# Shaping a minibinder for TerB

The target is the tellurite resistance protein TerB from Flavobacteriaceae, or possibly one domain of it.

Target sequence: MNTETHKILQFYQNLGKLFYAMSAIDNIVREEECKSVEELVKRHWLKLDFLDDNTKLEAEAAILETFKWLCRDKEYNAEDCYTSFVGFKRANPTFFTNEINSLILKTVGQISASFSGQNKSELILLAKLNIELKNV

Starting minibinder: MSEEEREKIKEIIKEALIDVYEFAVEYLKENFDPGSRFSDEEIFEIVVEVAEDLVEKLKAQGKISENTTLSDFYTNDEIKELLKKVQ

The site is largely helical. Target residues L123, I124, L126, A127 and I131 form a hydrophobic strip, with K120, K128 and K134 along its edges. The binder faces it with two helices and their connecting loop.

Every structure and every change in binding described here is a prediction, with nothing measured. Each mutant is built from and compared with the template, the best design so far. Changes are always in the binder.

## 1. Positions 50 and 53

Q: What do V50N and D53S do in the second helix?

A: They are predicted to be neutral, so the template stays. V50 lay against target A127, K128 and I131, and D53 against K128. In a different pose, N50 hydrogen-bonds to the target's L123 backbone and S53 grazes L126, perhaps offsetting the lost packing.

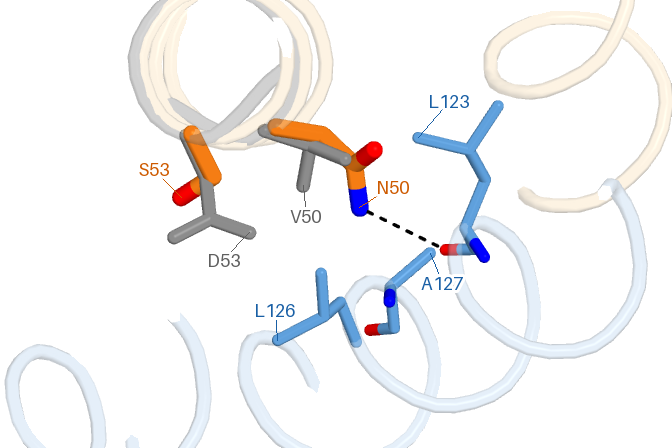
V50N and D53S near target L123, L126 and A127, with old side chains gray, new ones orange and target residues blue. The close-ups each come from a single predicted structure, whose polar contacts are dashed; some don't hold up in repeat predictions, and the text doesn't count them.

## 2. Position 42

Q: Does shortening a second-helix acid with E42D matter?

A: The mutant ranks about level and is set aside. E42 had no steady contact, and D42 only brushes target K120.

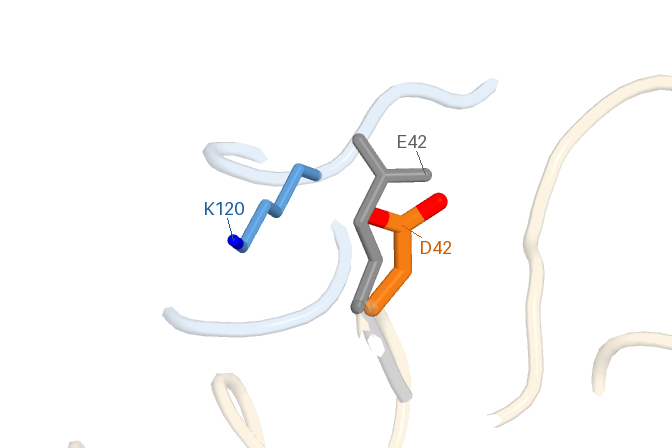
E42D beside target K120.

## 3. Positions 38 and 50

Q: How do F38S and V50W fare together?

A: They are predicted to be strongly deleterious, leaving no reliable pose. Serine removes the loop's ring from target N119, K120 and L123, while tryptophan may crowd A127 and I131. Either could be responsible.

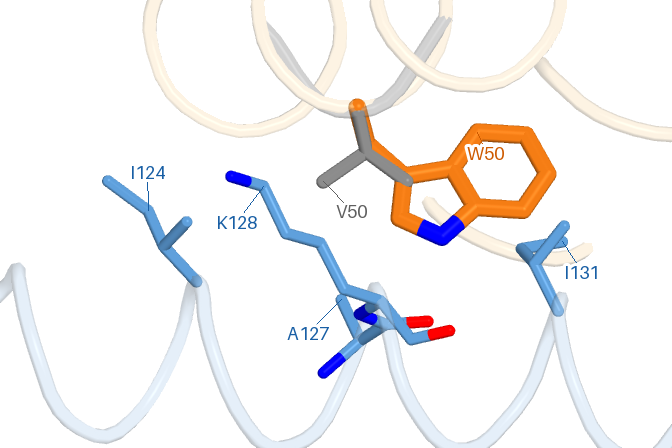
V50W with target I124, A127, K128 and I131.

## 4. Positions 50, 53 and 54

Q: What follows from V50T, D53E and L54N?

A: This mutant ranks far lower, and the model cannot place it confidently. V50 and L54 both covered target I131, so making both polar may be costly. The effect of lengthening the acid beside target K128 cannot be separated.

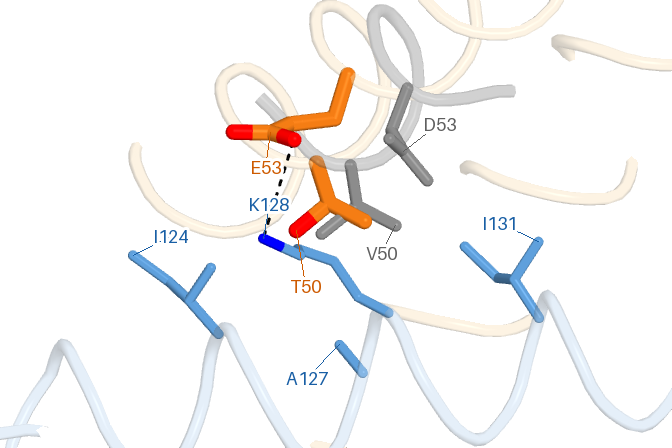
V50T and D53E with target I124, A127, K128 and I131.

## 5. Positions 19, 38 and 45

Q: What about the conservative changes D19E, F38Y and E45D?

A: A much weaker binder is expected, with no dependable pose. D19 and E45 formed salt bridges with target K134 and K120, and F38 rested on L123. Altered reach or the added hydroxyl might disturb these contacts.

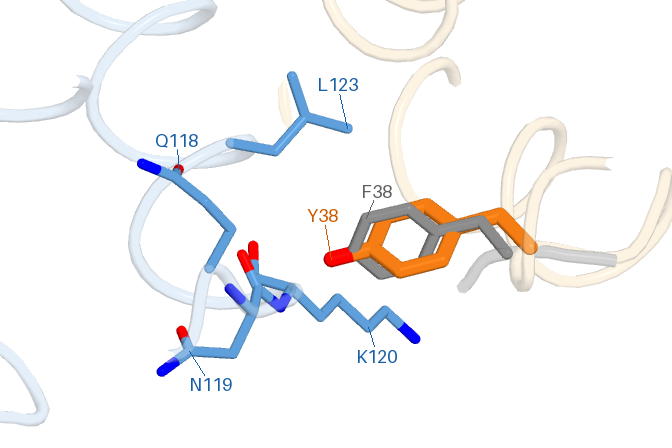
F38Y with target Q118, N119, K120 and L123.

## 6. Positions 36, 46 and 50

Q: What happens with S36N in the loop and I46V and V50A in the second helix?

A: Binding is predicted to strengthen, and this becomes the template. V46 keeps target L123 and I124 but releases K120, while A50 retains only A127. Position 36 makes no steady contact either way, and binder I12 gains target V136. Smaller side chains may seat the helix better, though no change is isolated.

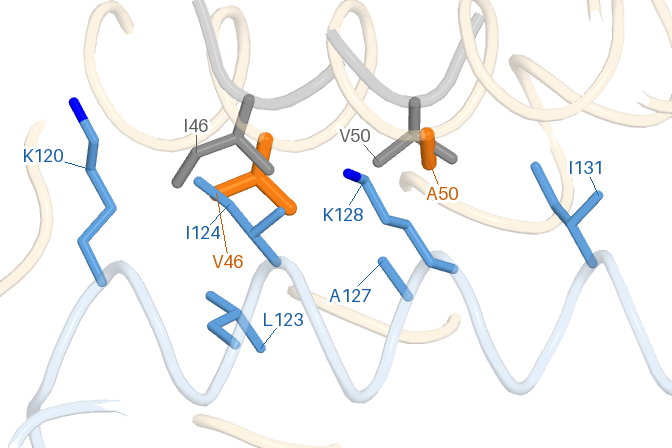
I46V and V50A with target L123, I124, A127 and I131.

## 7. Positions 23 and 27

Q: What comes of replacing two first-helix rings through F23L and Y27M?

A: The pair is predicted to weaken binding. L23 keeps target L126 but loses A127. M27 still meets the target's leucines, yet cannot make tyrosine's hydrogen bonds to S112 and the G109 and A113 backbone, a plausible cost.

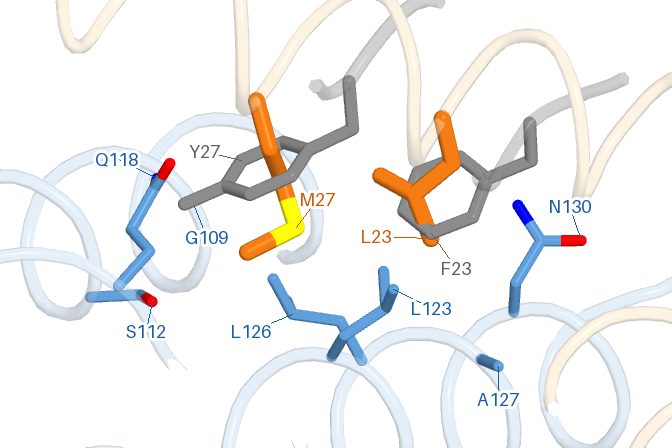
F23L and Y27M with target G109, S112, L123 and L126.

## 8. Positions 16 and 23

Q: How does the first helix respond to A16G and F23G?

A: The mutant is far less likely to bind, by the model, and finds no convincing pose. A16 only grazed target I131, but F23 covered L126 and A127. Glycines remove that packing and may also loosen the helix.

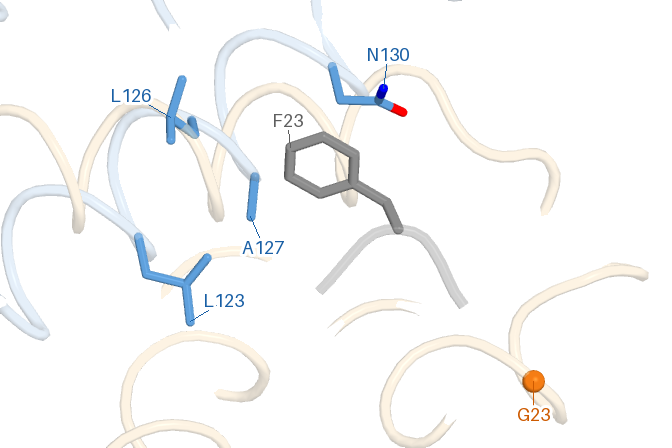
F23G with target L123, L126, A127 and N130.

## 9. Positions 23 and 46

Q: What is the effect of F23N with V46I?

A: It ranks much lower, with its placement uncertain. Asparagine is a small, polar substitute for the ring against target L126 and A127. Isoleucine sat by target L123 and I124 in the starting design, so F23N is the likelier cause, though this is unproven.

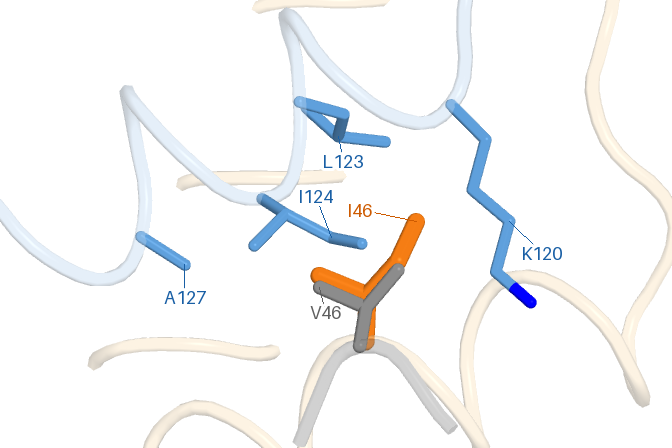
V46I with target K120, L123, I124 and A127.

## 10. Position 24

Q: What does one added hydroxyl, A24S, do?

A: It is predicted to be severely deleterious, and no trustworthy pose remains. A24 sat against target L123. A hydroxyl there probably gives up water without finding a partner, and serine also favors helices less.

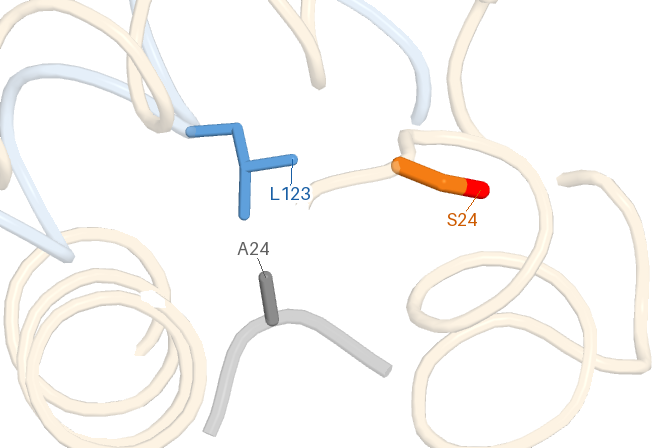
A24S beside target L123.

## 11. Positions 19, 50 and 57

Q: How do D19I, A50G and K57E play out?

A: Predicted binding falls sharply, without a settled pose. The changes remove the salt bridge to target K134, the methyl against A127, and a lysine donating hydrogen bonds to the backbone of I131, E132 and K134. Any relief from repulsion by target K89 appears insufficient.

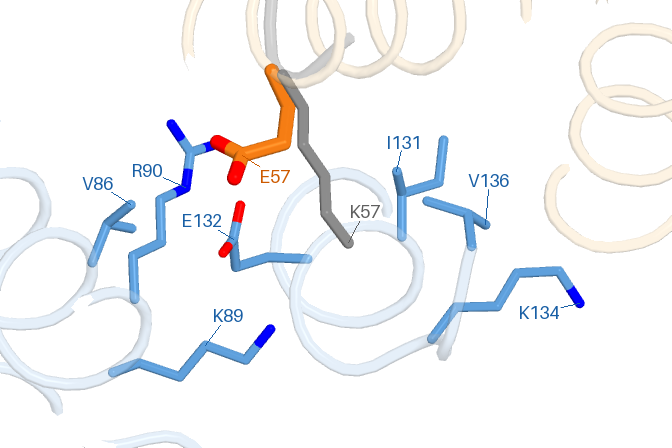
K57E with target K89, I131, E132 and K134.

## 12. Positions 42 and 63

Q: What if E42D is paired with the loop change K63R?

A: A stronger binder is expected, and both changes enter the template. D42 now forms a salt bridge with target K120, while R63 keeps lysine's hydrogen bond to the V136 backbone. E42D alone was neutral on the earlier template, so the credit remains uncertain.

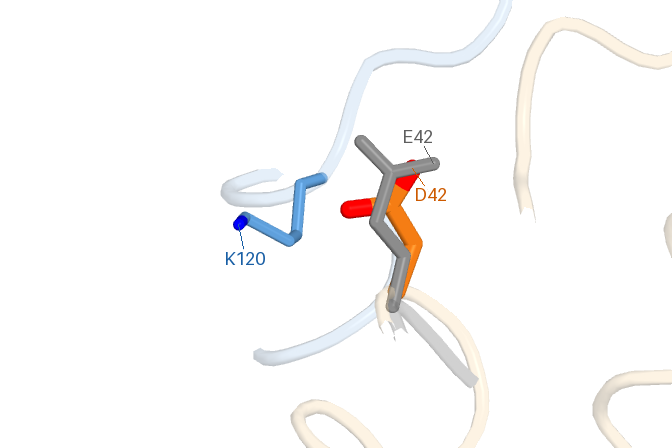
E42D and target K120.

## 13. Positions 19, 23 and 27

Q: Where do D19E, F23R and Y27V leave the design?

A: They are predicted to be neutral and are not kept. E19 preserves the bridge to target K134, and R23 lies along L105 and L126. V27 loses tyrosine's hydrogen bonds but touches target G109, S112, A113 and L123. A new bridge from binder E15 to K134 may help compensate.

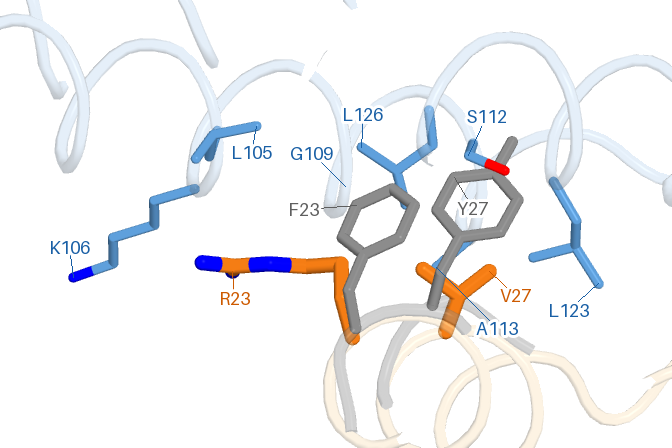
F23R and Y27V with target L105, G109, S112, L123 and L126.

## 14. Positions 20, 24 and 31

Q: What do V20M, A24F and N31T bring?

A: The mutant ranks lower. M20 adds target A127, F24 spreads from L123 onto L126 and A127, and T31 hydrogen-bonds to Q118. However, binder F23, L28 and F38 each lose a contact, suggesting that the extra bulk displaces neighbors.

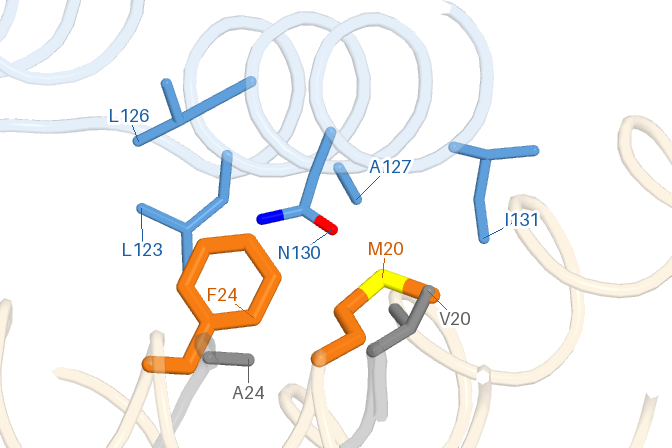
V20M and A24F with target L123, L126, A127 and I131.

## 15. Position 60

Q: Does A60V in the second helix make a difference?

A: Predicted binding hardly moves, and the template stands. Both side chains only skim target R90, so this position seems peripheral.

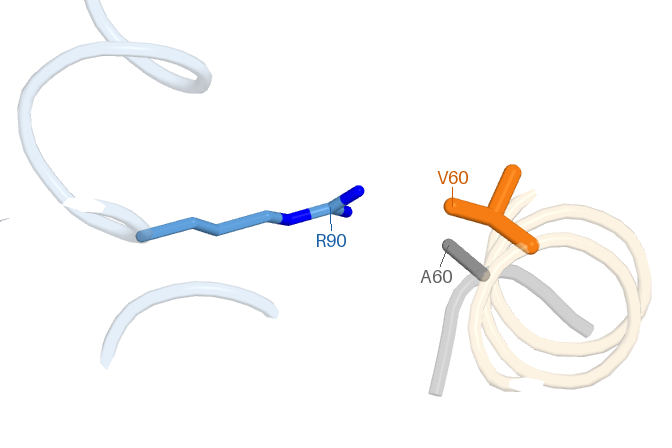
A60V near target R90.

## 16. Position 53

Q: What does exchanging an acid for a ring, D53Y, do?

A: It is predicted to be strongly beneficial and joins the template. D53 touched only target K128. Y53 nestles among Y82, K128, I131 and E132 and hydrogen-bonds to Y82 and E132. A ring tipped with a hydroxyl apparently suits this partly greasy, partly polar patch.

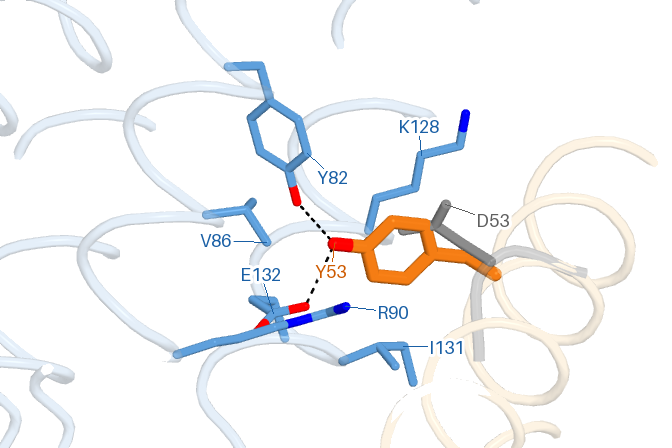
D53Y with target Y82, K128, I131 and E132.

## 17. Positions 23 and 60

Q: How does F23L fare alongside A60S?

A: The ranking is about the same, so neither is retained. L23 keeps target L126 and adds A127 and N130, while S60 hydrogen-bonds to R90. Binder Y27 loses hydrogen bonds to the target backbone, possibly cancelling those gains.

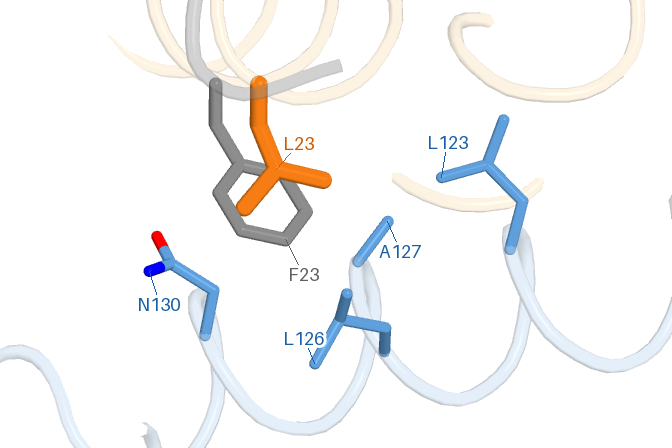
F23L with target L126, A127 and N130.

## 18. Position 42

Q: What happens when D42Q removes a charge?

A: The change is predicted to be neutral, and D42 stays. The salt bridge to target K120 disappears, so it seems dispensable, perhaps because binder E45 also pairs with that lysine.

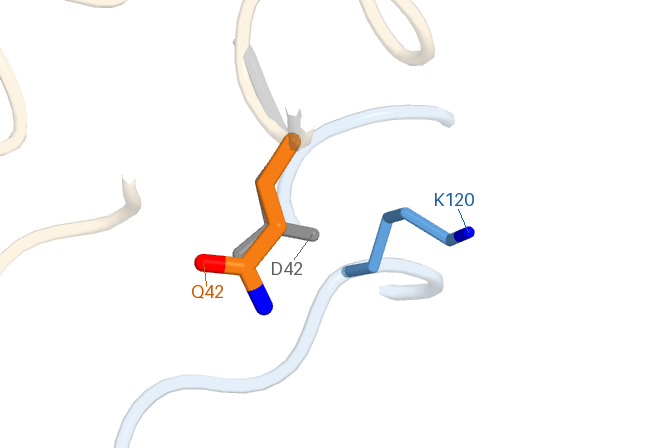
D42Q beside target K120.

## 19. Positions 28, 45 and 53

Q: What results from L28M, E45N and Y53P?

A: The mutant is expected to bind far more weakly. M28 still meets target L123, but N45 loses the K120 salt bridge. P53 keeps only K128 of tyrosine's partners and may distort the helix.

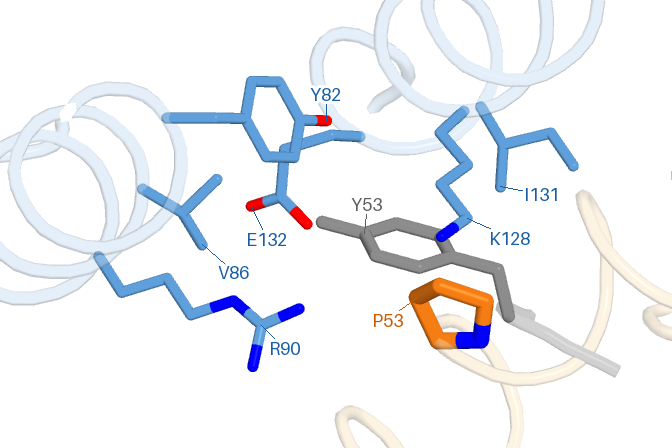
Y53P with target Y82, K128, I131 and E132.

## What this target wants

The best design is mutant 16, which ranks far above the start and has a confidently predicted interface. It carries S36N, E42D, I46V, V50A, D53Y and K63R.

Final sequence: MSEEEREKIKEIIKEALIDVYEFAVEYLKENFDPGNRFSDEDIFEVVVEAAEYLVEKLKAQGRISENTTLSDFYTNDEIKELLKKVQ

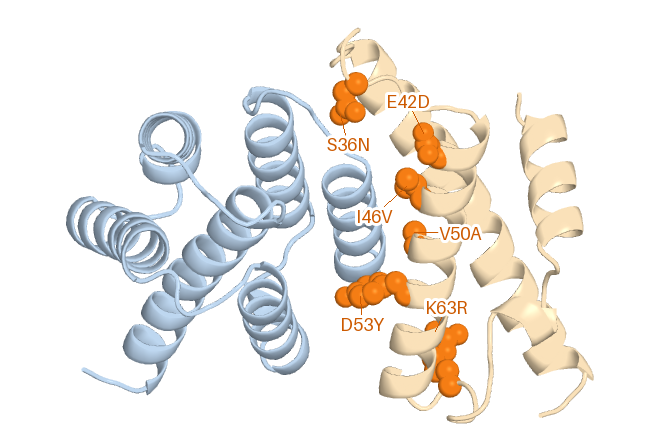
The final complex, with the target pale blue, the binder pale orange and side chains that differ from the start as orange spheres.

The predictions favor a hydrophobic face against the target's strip from L123 to I131: compact residues at binder positions 20, 24, 46 and 50, flanked by F38 and L54. The clearest single gain is tyrosine at 53, reaching target Y82 and E132. Position 23 appears to need enough length to cover target L126, with leucine and arginine tolerated in combinations. Y27 supplies both packing and hydrogen bonds, although a valine-bearing mutant holds level.

At the edges, the favored design keeps acids at 19 and 45 for target K134 and K120, and basic residues at 57 and 63 for the target's C-terminal backbone. Positions 42 and 60 are more forgiving.

The predictions argue most directly against serine at 24. Glycine or asparagine at 23, tryptophan at 50, proline at 53 and glutamate at 57 also look risky, though each was tried only alongside other changes.